Mutating a minibinder against a Streptomyces DUF6415 protein

The target is a DUF6415 family natural product biosynthesis protein from Streptomyces.

Target sequence: MVTVTGSATTHPALAGYVCNDTATVRRALAGLRRSLAAEAVTDQVYSDLNAVLDWHADPTSDQILLITERLRATTVLLIGVVPRLVHPYPTEAMLRLLDVSARHPQPDETLGHVRRLALAVLSVLDLLGDAAP

Starting binder sequence: MSEEEKEEKEEKKEEIKEALEKIEDLKEKLPKHIEDEEDKESLLIILSKLEKWLKKFLKNDDDDWDPEYVLRLAINFIEFFEWFLKE

All structures and effects here are computed rather than measured, with each outcome drawn from comparing predicted interfaces.

Round 1. The mutation p.Phe77Gly removes a ring in the binder's helix 3 that rests on target Ile79. With this change, predicted affinity decreases. Glycine hardly reaches Ile79, so it probably costs a hydrophobic contact and may loosen the helix. The starting sequence remains the working design.

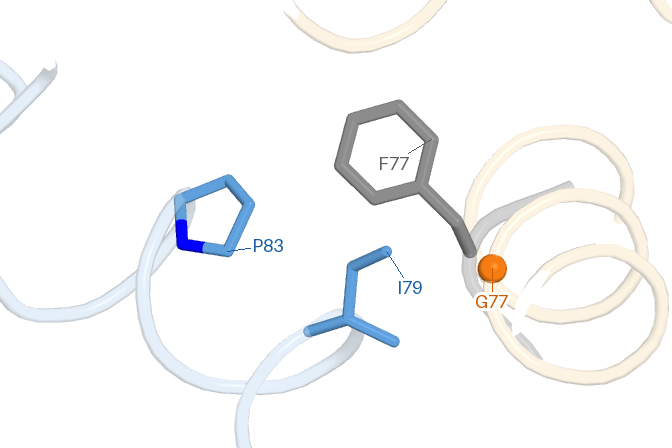
Close-up of p.Phe77Gly, with the old side chain gray, the new residue orange, and target Ile79 and Pro83 blue. The close-ups each come from a single predicted structure, whose polar contacts are dashed; a bond that most other predictions lack is treated as absent in the text.

Round 2. In helix 2, p.Leu50Phe enlarges another neighbor of target Ile79. Binding-wise, the variant is predicted to be badly impaired. The ring adds target Leu98, but binder Asp39, Ser42 and Ile45 lose contacts with target Tyr89 and Thr91. Despite new bonds to target Asp99, the extra bulk seems to unseat part of the helix.

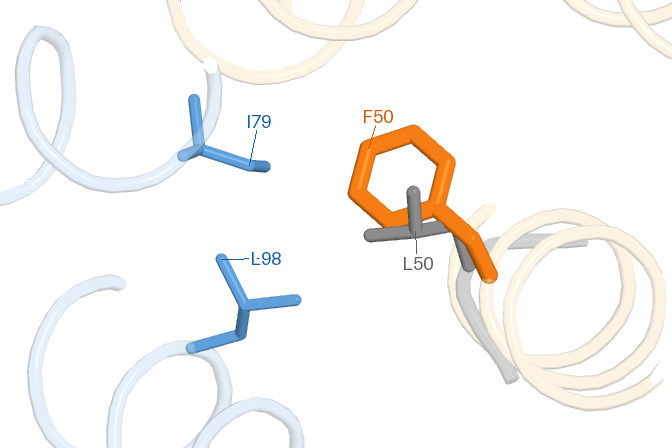
The p.Leu50Phe site with target Ile79 and Leu98, the old binder laid onto the new pose.

Round 3. Next, p.Val70Ala trims a helix 3 residue that only grazes target Ala102. With it applied, modelled binding is sharply reduced. Alanine makes no lasting contact, binder Arg72 leaves target Val76, and binder Phe80 gains target Pro83. These small shifts do not explain so large a loss.

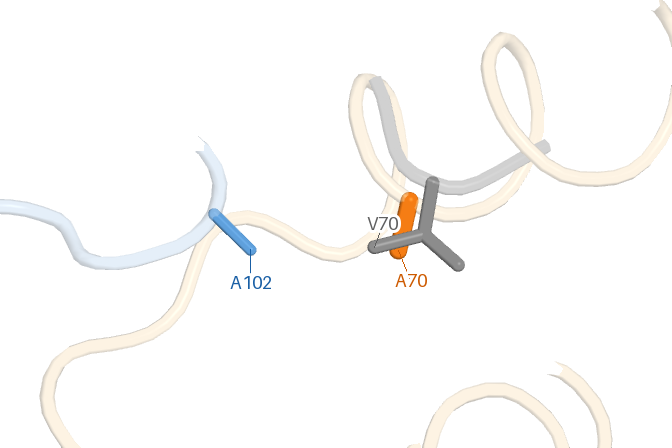
The p.Val70Ala site with target Ala102.

Round 4. The loop mutation p.Asp66Asn neutralizes a residue that forms a salt bridge with target Arg72, touches target His104 and bonds backbone to backbone with target Ala102. When it enters the working design, predicted binding declines steeply. Only the backbone bond survives. Asparagine is about the same size, so the missing charge is the likely cause.

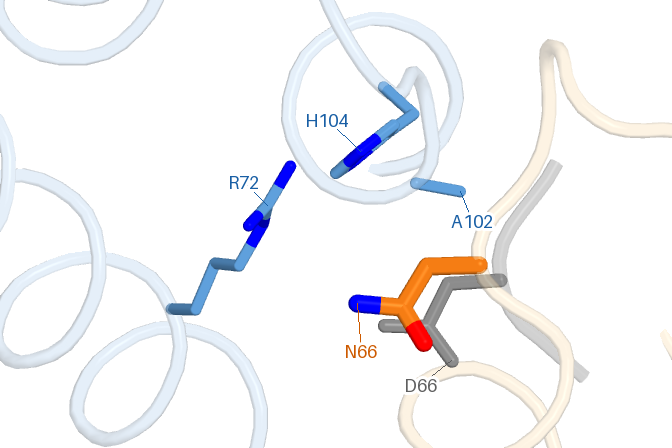
The p.Asp66Asn site with target Arg72, Ala102 and His104.

Round 5. In helix 3, p.Leu73Asn replaces a leucine nestled among target Thr75, Val76, Ile79 and Leu98. After this swap, affinity is expected to decrease. Asparagine keeps the last two contacts and hydrogen-bonds to target Ser101, but the binder shifts and helix 2 loses contacts. A polar amide is probably a poor substitute in this greasy patch.

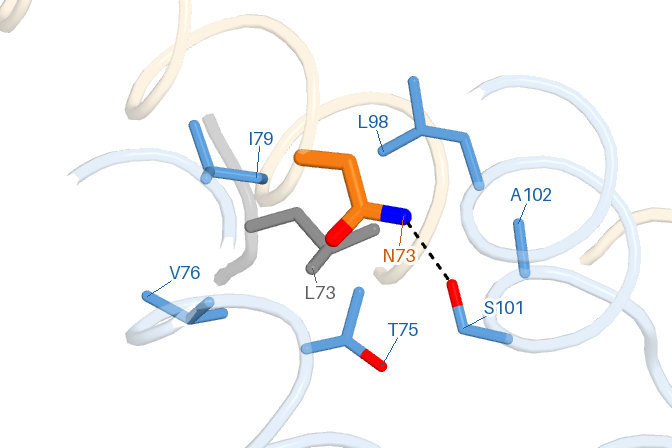
The p.Leu73Asn site with target Thr75, Val76, Ile79, Leu98 and Ser101.

Round 6. At the same leucine, p.Leu73Arg offers that patch a long, positive side chain. In binding terms, the variant is predicted to be severely impaired. No reliable bound arrangement emerges, plausibly because burying a charge among hydrophobic residues is costly.

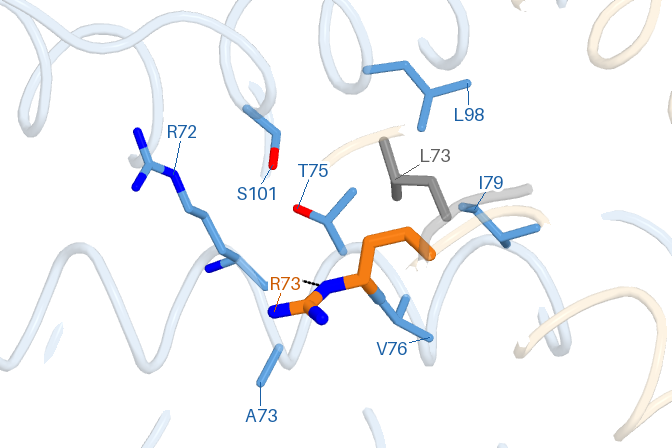
The p.Leu73Arg site with target Thr75, Val76, Ile79 and Leu98.

Round 7. Late in helix 3, p.Phe81Val shrinks a residue lying against target Pro83. With valine in place, computed binding is enhanced, and the mutation joins the working design. Valine has no persistent target contact, but binder Phe80 now meets Pro83, while binder Leu43 leaves target Tyr89. Removing one ring may let its neighbor settle, though the same Phe80 contact accompanied a loss in round 3.

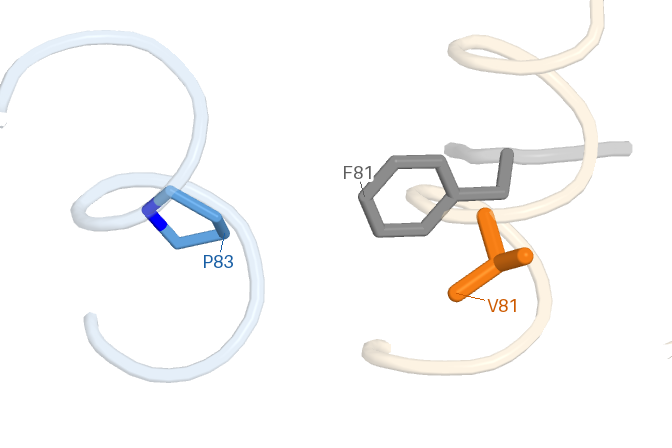
The p.Phe81Val site with target Pro83.

Round 8. The pair p.Asp64Val/p.Trp65Tyr alters the binder's loop, where Asp64 shares a backbone hydrogen bond with target His104 and Trp65 leans on target Ala102 and Arg103. When both are introduced, predicted binding improves, and both are kept. Val64 retains the backbone bond and touches Arg103. Tyr65 preserves the packing and hydrogen-bonds to target Asp99 and Arg103, although binder Lys49 loses its salt bridge to Asp99. A ring with a hydroxyl may suit these charged neighbors, but neither mutation can be credited alone.

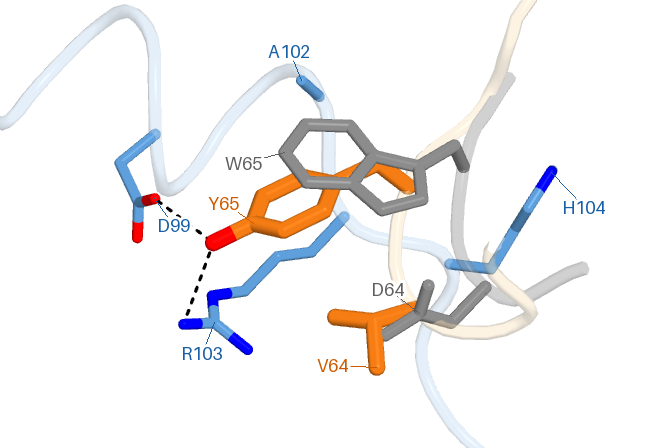
The p.Asp64Val/p.Trp65Tyr sites with target Asp99, Ala102, Arg103 and His104.

Round 9. In p.Asp39Glu/p.Asp66Asn, one mutation lengthens a helix 2 residue that brushes target His87 and Tyr89, and the other neutralizes the loop partner of target Arg72. Given both, predicted affinity decreases. Binder Glu39 finds no stable partner, while Asn66 keeps target Ala102 and His104 without the salt bridge. That echoes round 4, though either mutation could contribute.

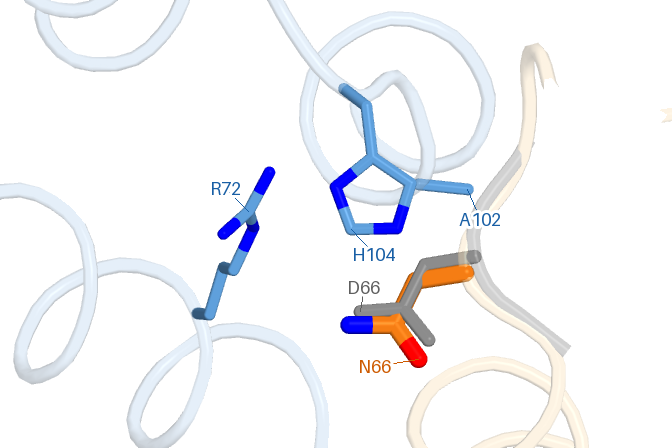
The p.Asp66Asn site with target Arg72, Ala102 and His104.

Round 10. The mutation p.Tyr65Glu replaces the loop tyrosine that engages target Asp99, Ala102 and Arg103. For binding, the prediction is an impaired variant. Glutamate touches only target His104, and binder Val64 and Asp66 lose their backbone bonds to the target, though binder Lys49 regains its salt bridge. The ring probably helps position the whole loop, and Asp99 may repel another acid.

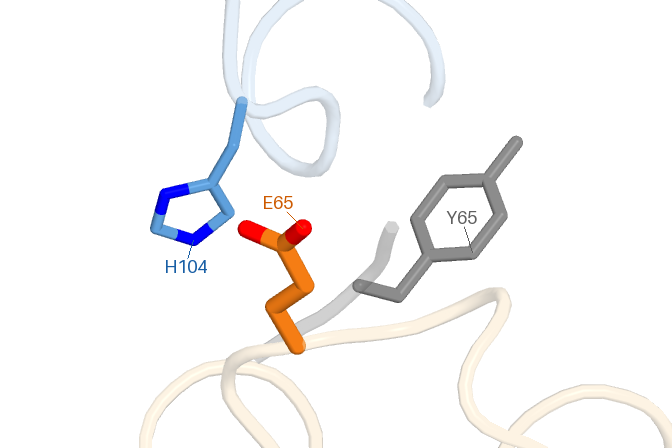
The p.Tyr65Glu site with target His104, the old binder laid onto the new pose.

Round 11. The binder has its own Arg72, in helix 3 against target Val76, and p.Arg72Phe makes it aromatic. With this applied, modelled binding is reduced. Phenylalanine still meets Val76, but binder Leu73 loses target Ile79, and binder Asn76 loses its hydrogen bond to the Val76 backbone. The rigid ring may nudge these neighbors out of place.

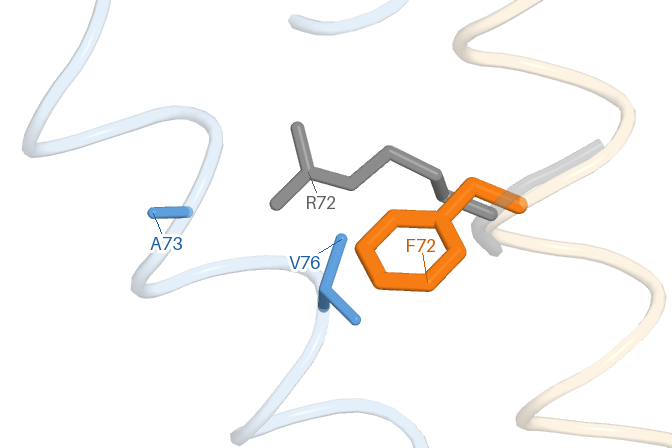
The p.Arg72Phe site with target Ala73 and Val76.

Round 12. With p.Leu73Lys, a flexible amine replaces the helix 3 leucine contacting target Thr75, Val76, Ile79 and Leu98. When it goes into the working design, predicted binding declines sharply. As with arginine, the binder cannot be placed with any certainty, again suggesting that this patch resists a buried charge.

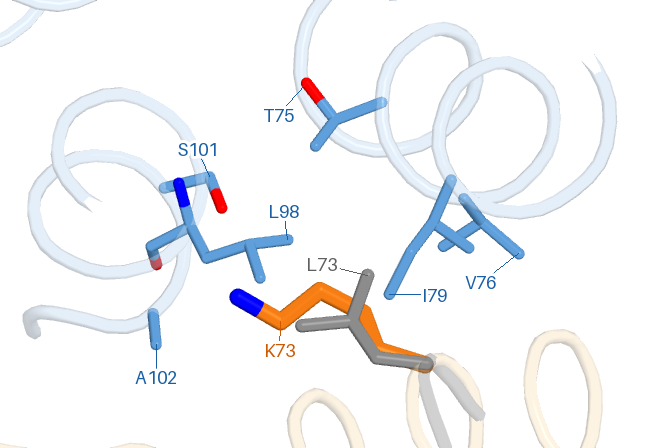
The p.Leu73Lys variant laid onto the earlier design's pose, with target Thr75, Val76, Ile79 and Leu98.

Round 13. In helix 2, p.Ser42Gly removes a side chain that touches target Tyr89 and hydrogen-bonds to target Thr91. With this change, affinity is predicted to increase, and the glycine is carried forward. It only skims those residues, but binder Asp39 now bonds to the Tyr89 backbone and binder Leu43 returns to Tyr89. The freed space may let the helix fit more closely, outweighing the lost bond.

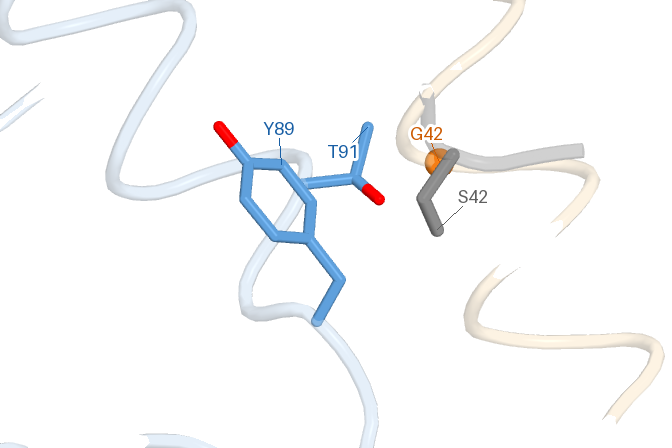
The p.Ser42Gly site with target Tyr89 and Thr91.

Round 14. The mutation p.Tyr69Phe strips the hydroxyl from a helix 3 ring that contacts target Arg72, Val76, Ser101 and Ala102, hydrogen-bonding to Ser101 and that arginine's backbone. Binding-wise, the variant is predicted to be essentially unchanged, so tyrosine stays. Phenylalanine loses the bonds but keeps the packing and adds target Thr75, suggesting that the ring matters more than the hydroxyl.

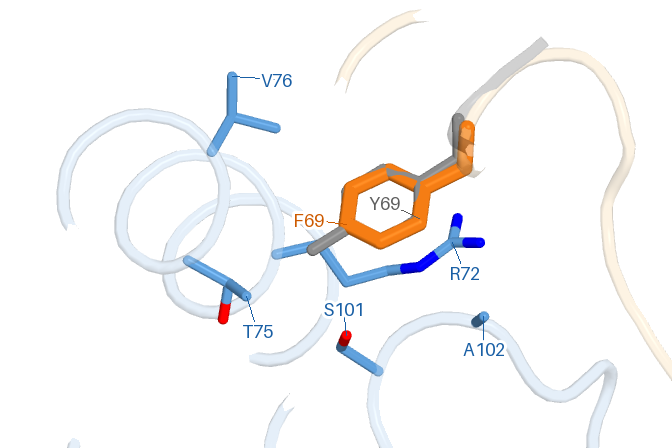
The p.Tyr69Phe site with target Arg72, Thr75, Val76, Ser101 and Ala102.

Round 15. The pair p.Ile46Asp/p.Val64Leu changes a helix 2 isoleucine set against target Tyr89, Leu95 and Leu98, and the loop valine beside target Arg103 and His104. With both applied, computed binding is greatly reduced. Binder Asp46 keeps its neighbors and hydrogen-bonds to Tyr89, while Leu64 loses Arg103. Burying an acid among leucines is the likelier cause, though the two effects are not separated.

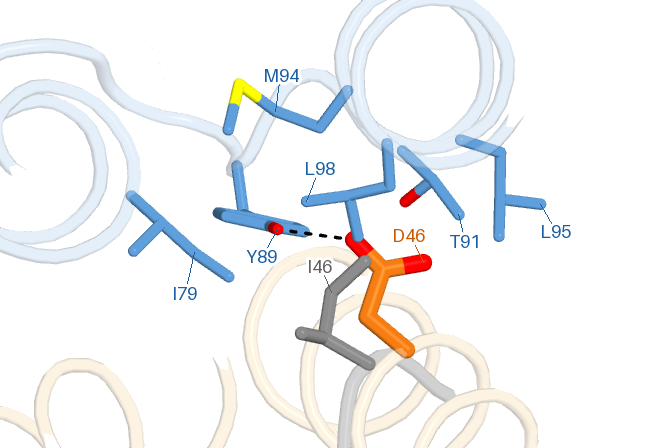
The p.Ile46Asp site with target Tyr89, Leu95 and Leu98.

Round 16. In helix 2, p.Leu43Phe enlarges a residue resting on target Tyr89. When it is introduced, predicted binding holds roughly steady, and leucine is retained. The ring also reaches target Pro83, and binder Asp39 settles against Tyr89, but binder Asn76 loses its packing with target Val76. These changes may cancel out.

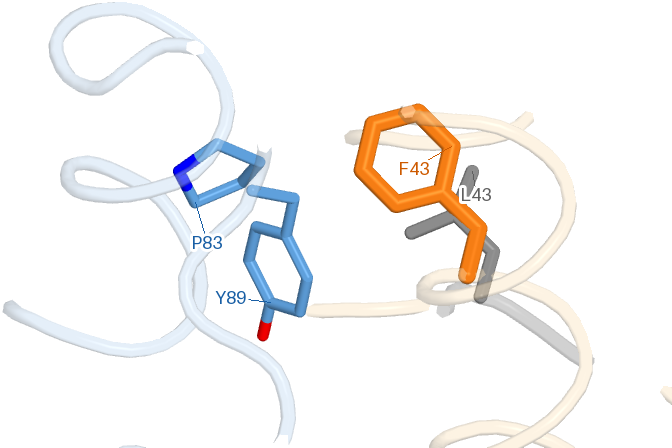
The p.Leu43Phe site with target Pro83 and Tyr89.

Round 17. The pair p.Leu43Ile/p.Phe80Trp reshapes that same neighbor of target Tyr89 and enlarges a helix 3 ring lying on target Pro83 and Arg84. In this case, affinity is expected to stay about the same, and neither mutation is adopted. Both new residues keep their partners, while binder Trp83 loses Arg84. This edge appears tolerant of different hydrophobic shapes.

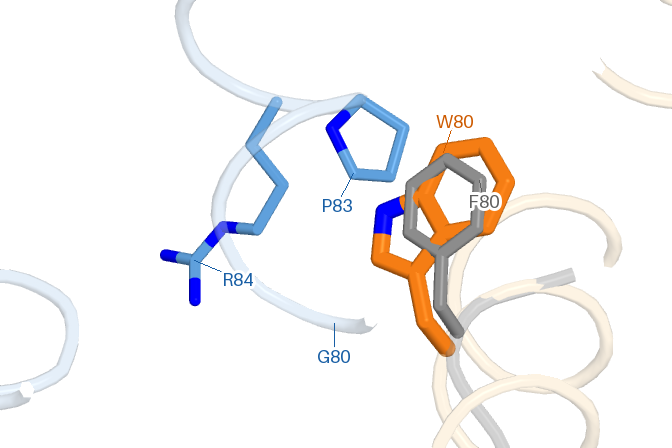
The p.Phe80Trp site with target Gly80, Pro83 and Arg84.

The best design overall carries p.Ser42Gly/p.Asp64Val/p.Trp65Tyr/p.Phe81Val. Its interface is confidently modelled, and it is predicted to bind far better than the starting design.

Final binder sequence: MSEEEKEEKEEKKEEIKEALEKIEDLKEKLPKHIEDEEDKEGLLIILSKLEKWLKKFLKNDDDVYDPEYVLRLAINFIEFVEWFLKE

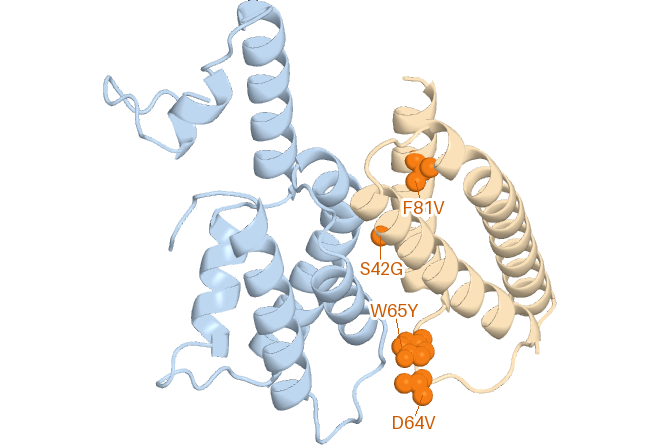
The final complex, with the target pale blue, the binder pale orange and the side chains that differ from the start as orange spheres.

Against this target, the predictions favor a hydrophobic center, with binder Ile46, Leu73 and Phe77 covering the surface around target Val76, Ile79, Leu95 and Leu98. Beside it, binder position 69 does about equally well with tyrosine or phenylalanine. In the binder's loop, they favor a negative Asp66 facing target Arg72, and Val64 together with Tyr65 near target Asp99 and Arg103. At the other end, smaller residues are preferred at binder positions 42 and 81, while 43 and 80 accept the hydrophobic alternatives tried.

On the binder, the predictions argue against polar or charged residues at 73, an acid at 65 and probably at 46, phenylalanine at 50 or 72, and trimming Val70 or Phe77. They give little reason to add a hydrogen bond at the expense of hydrophobic packing.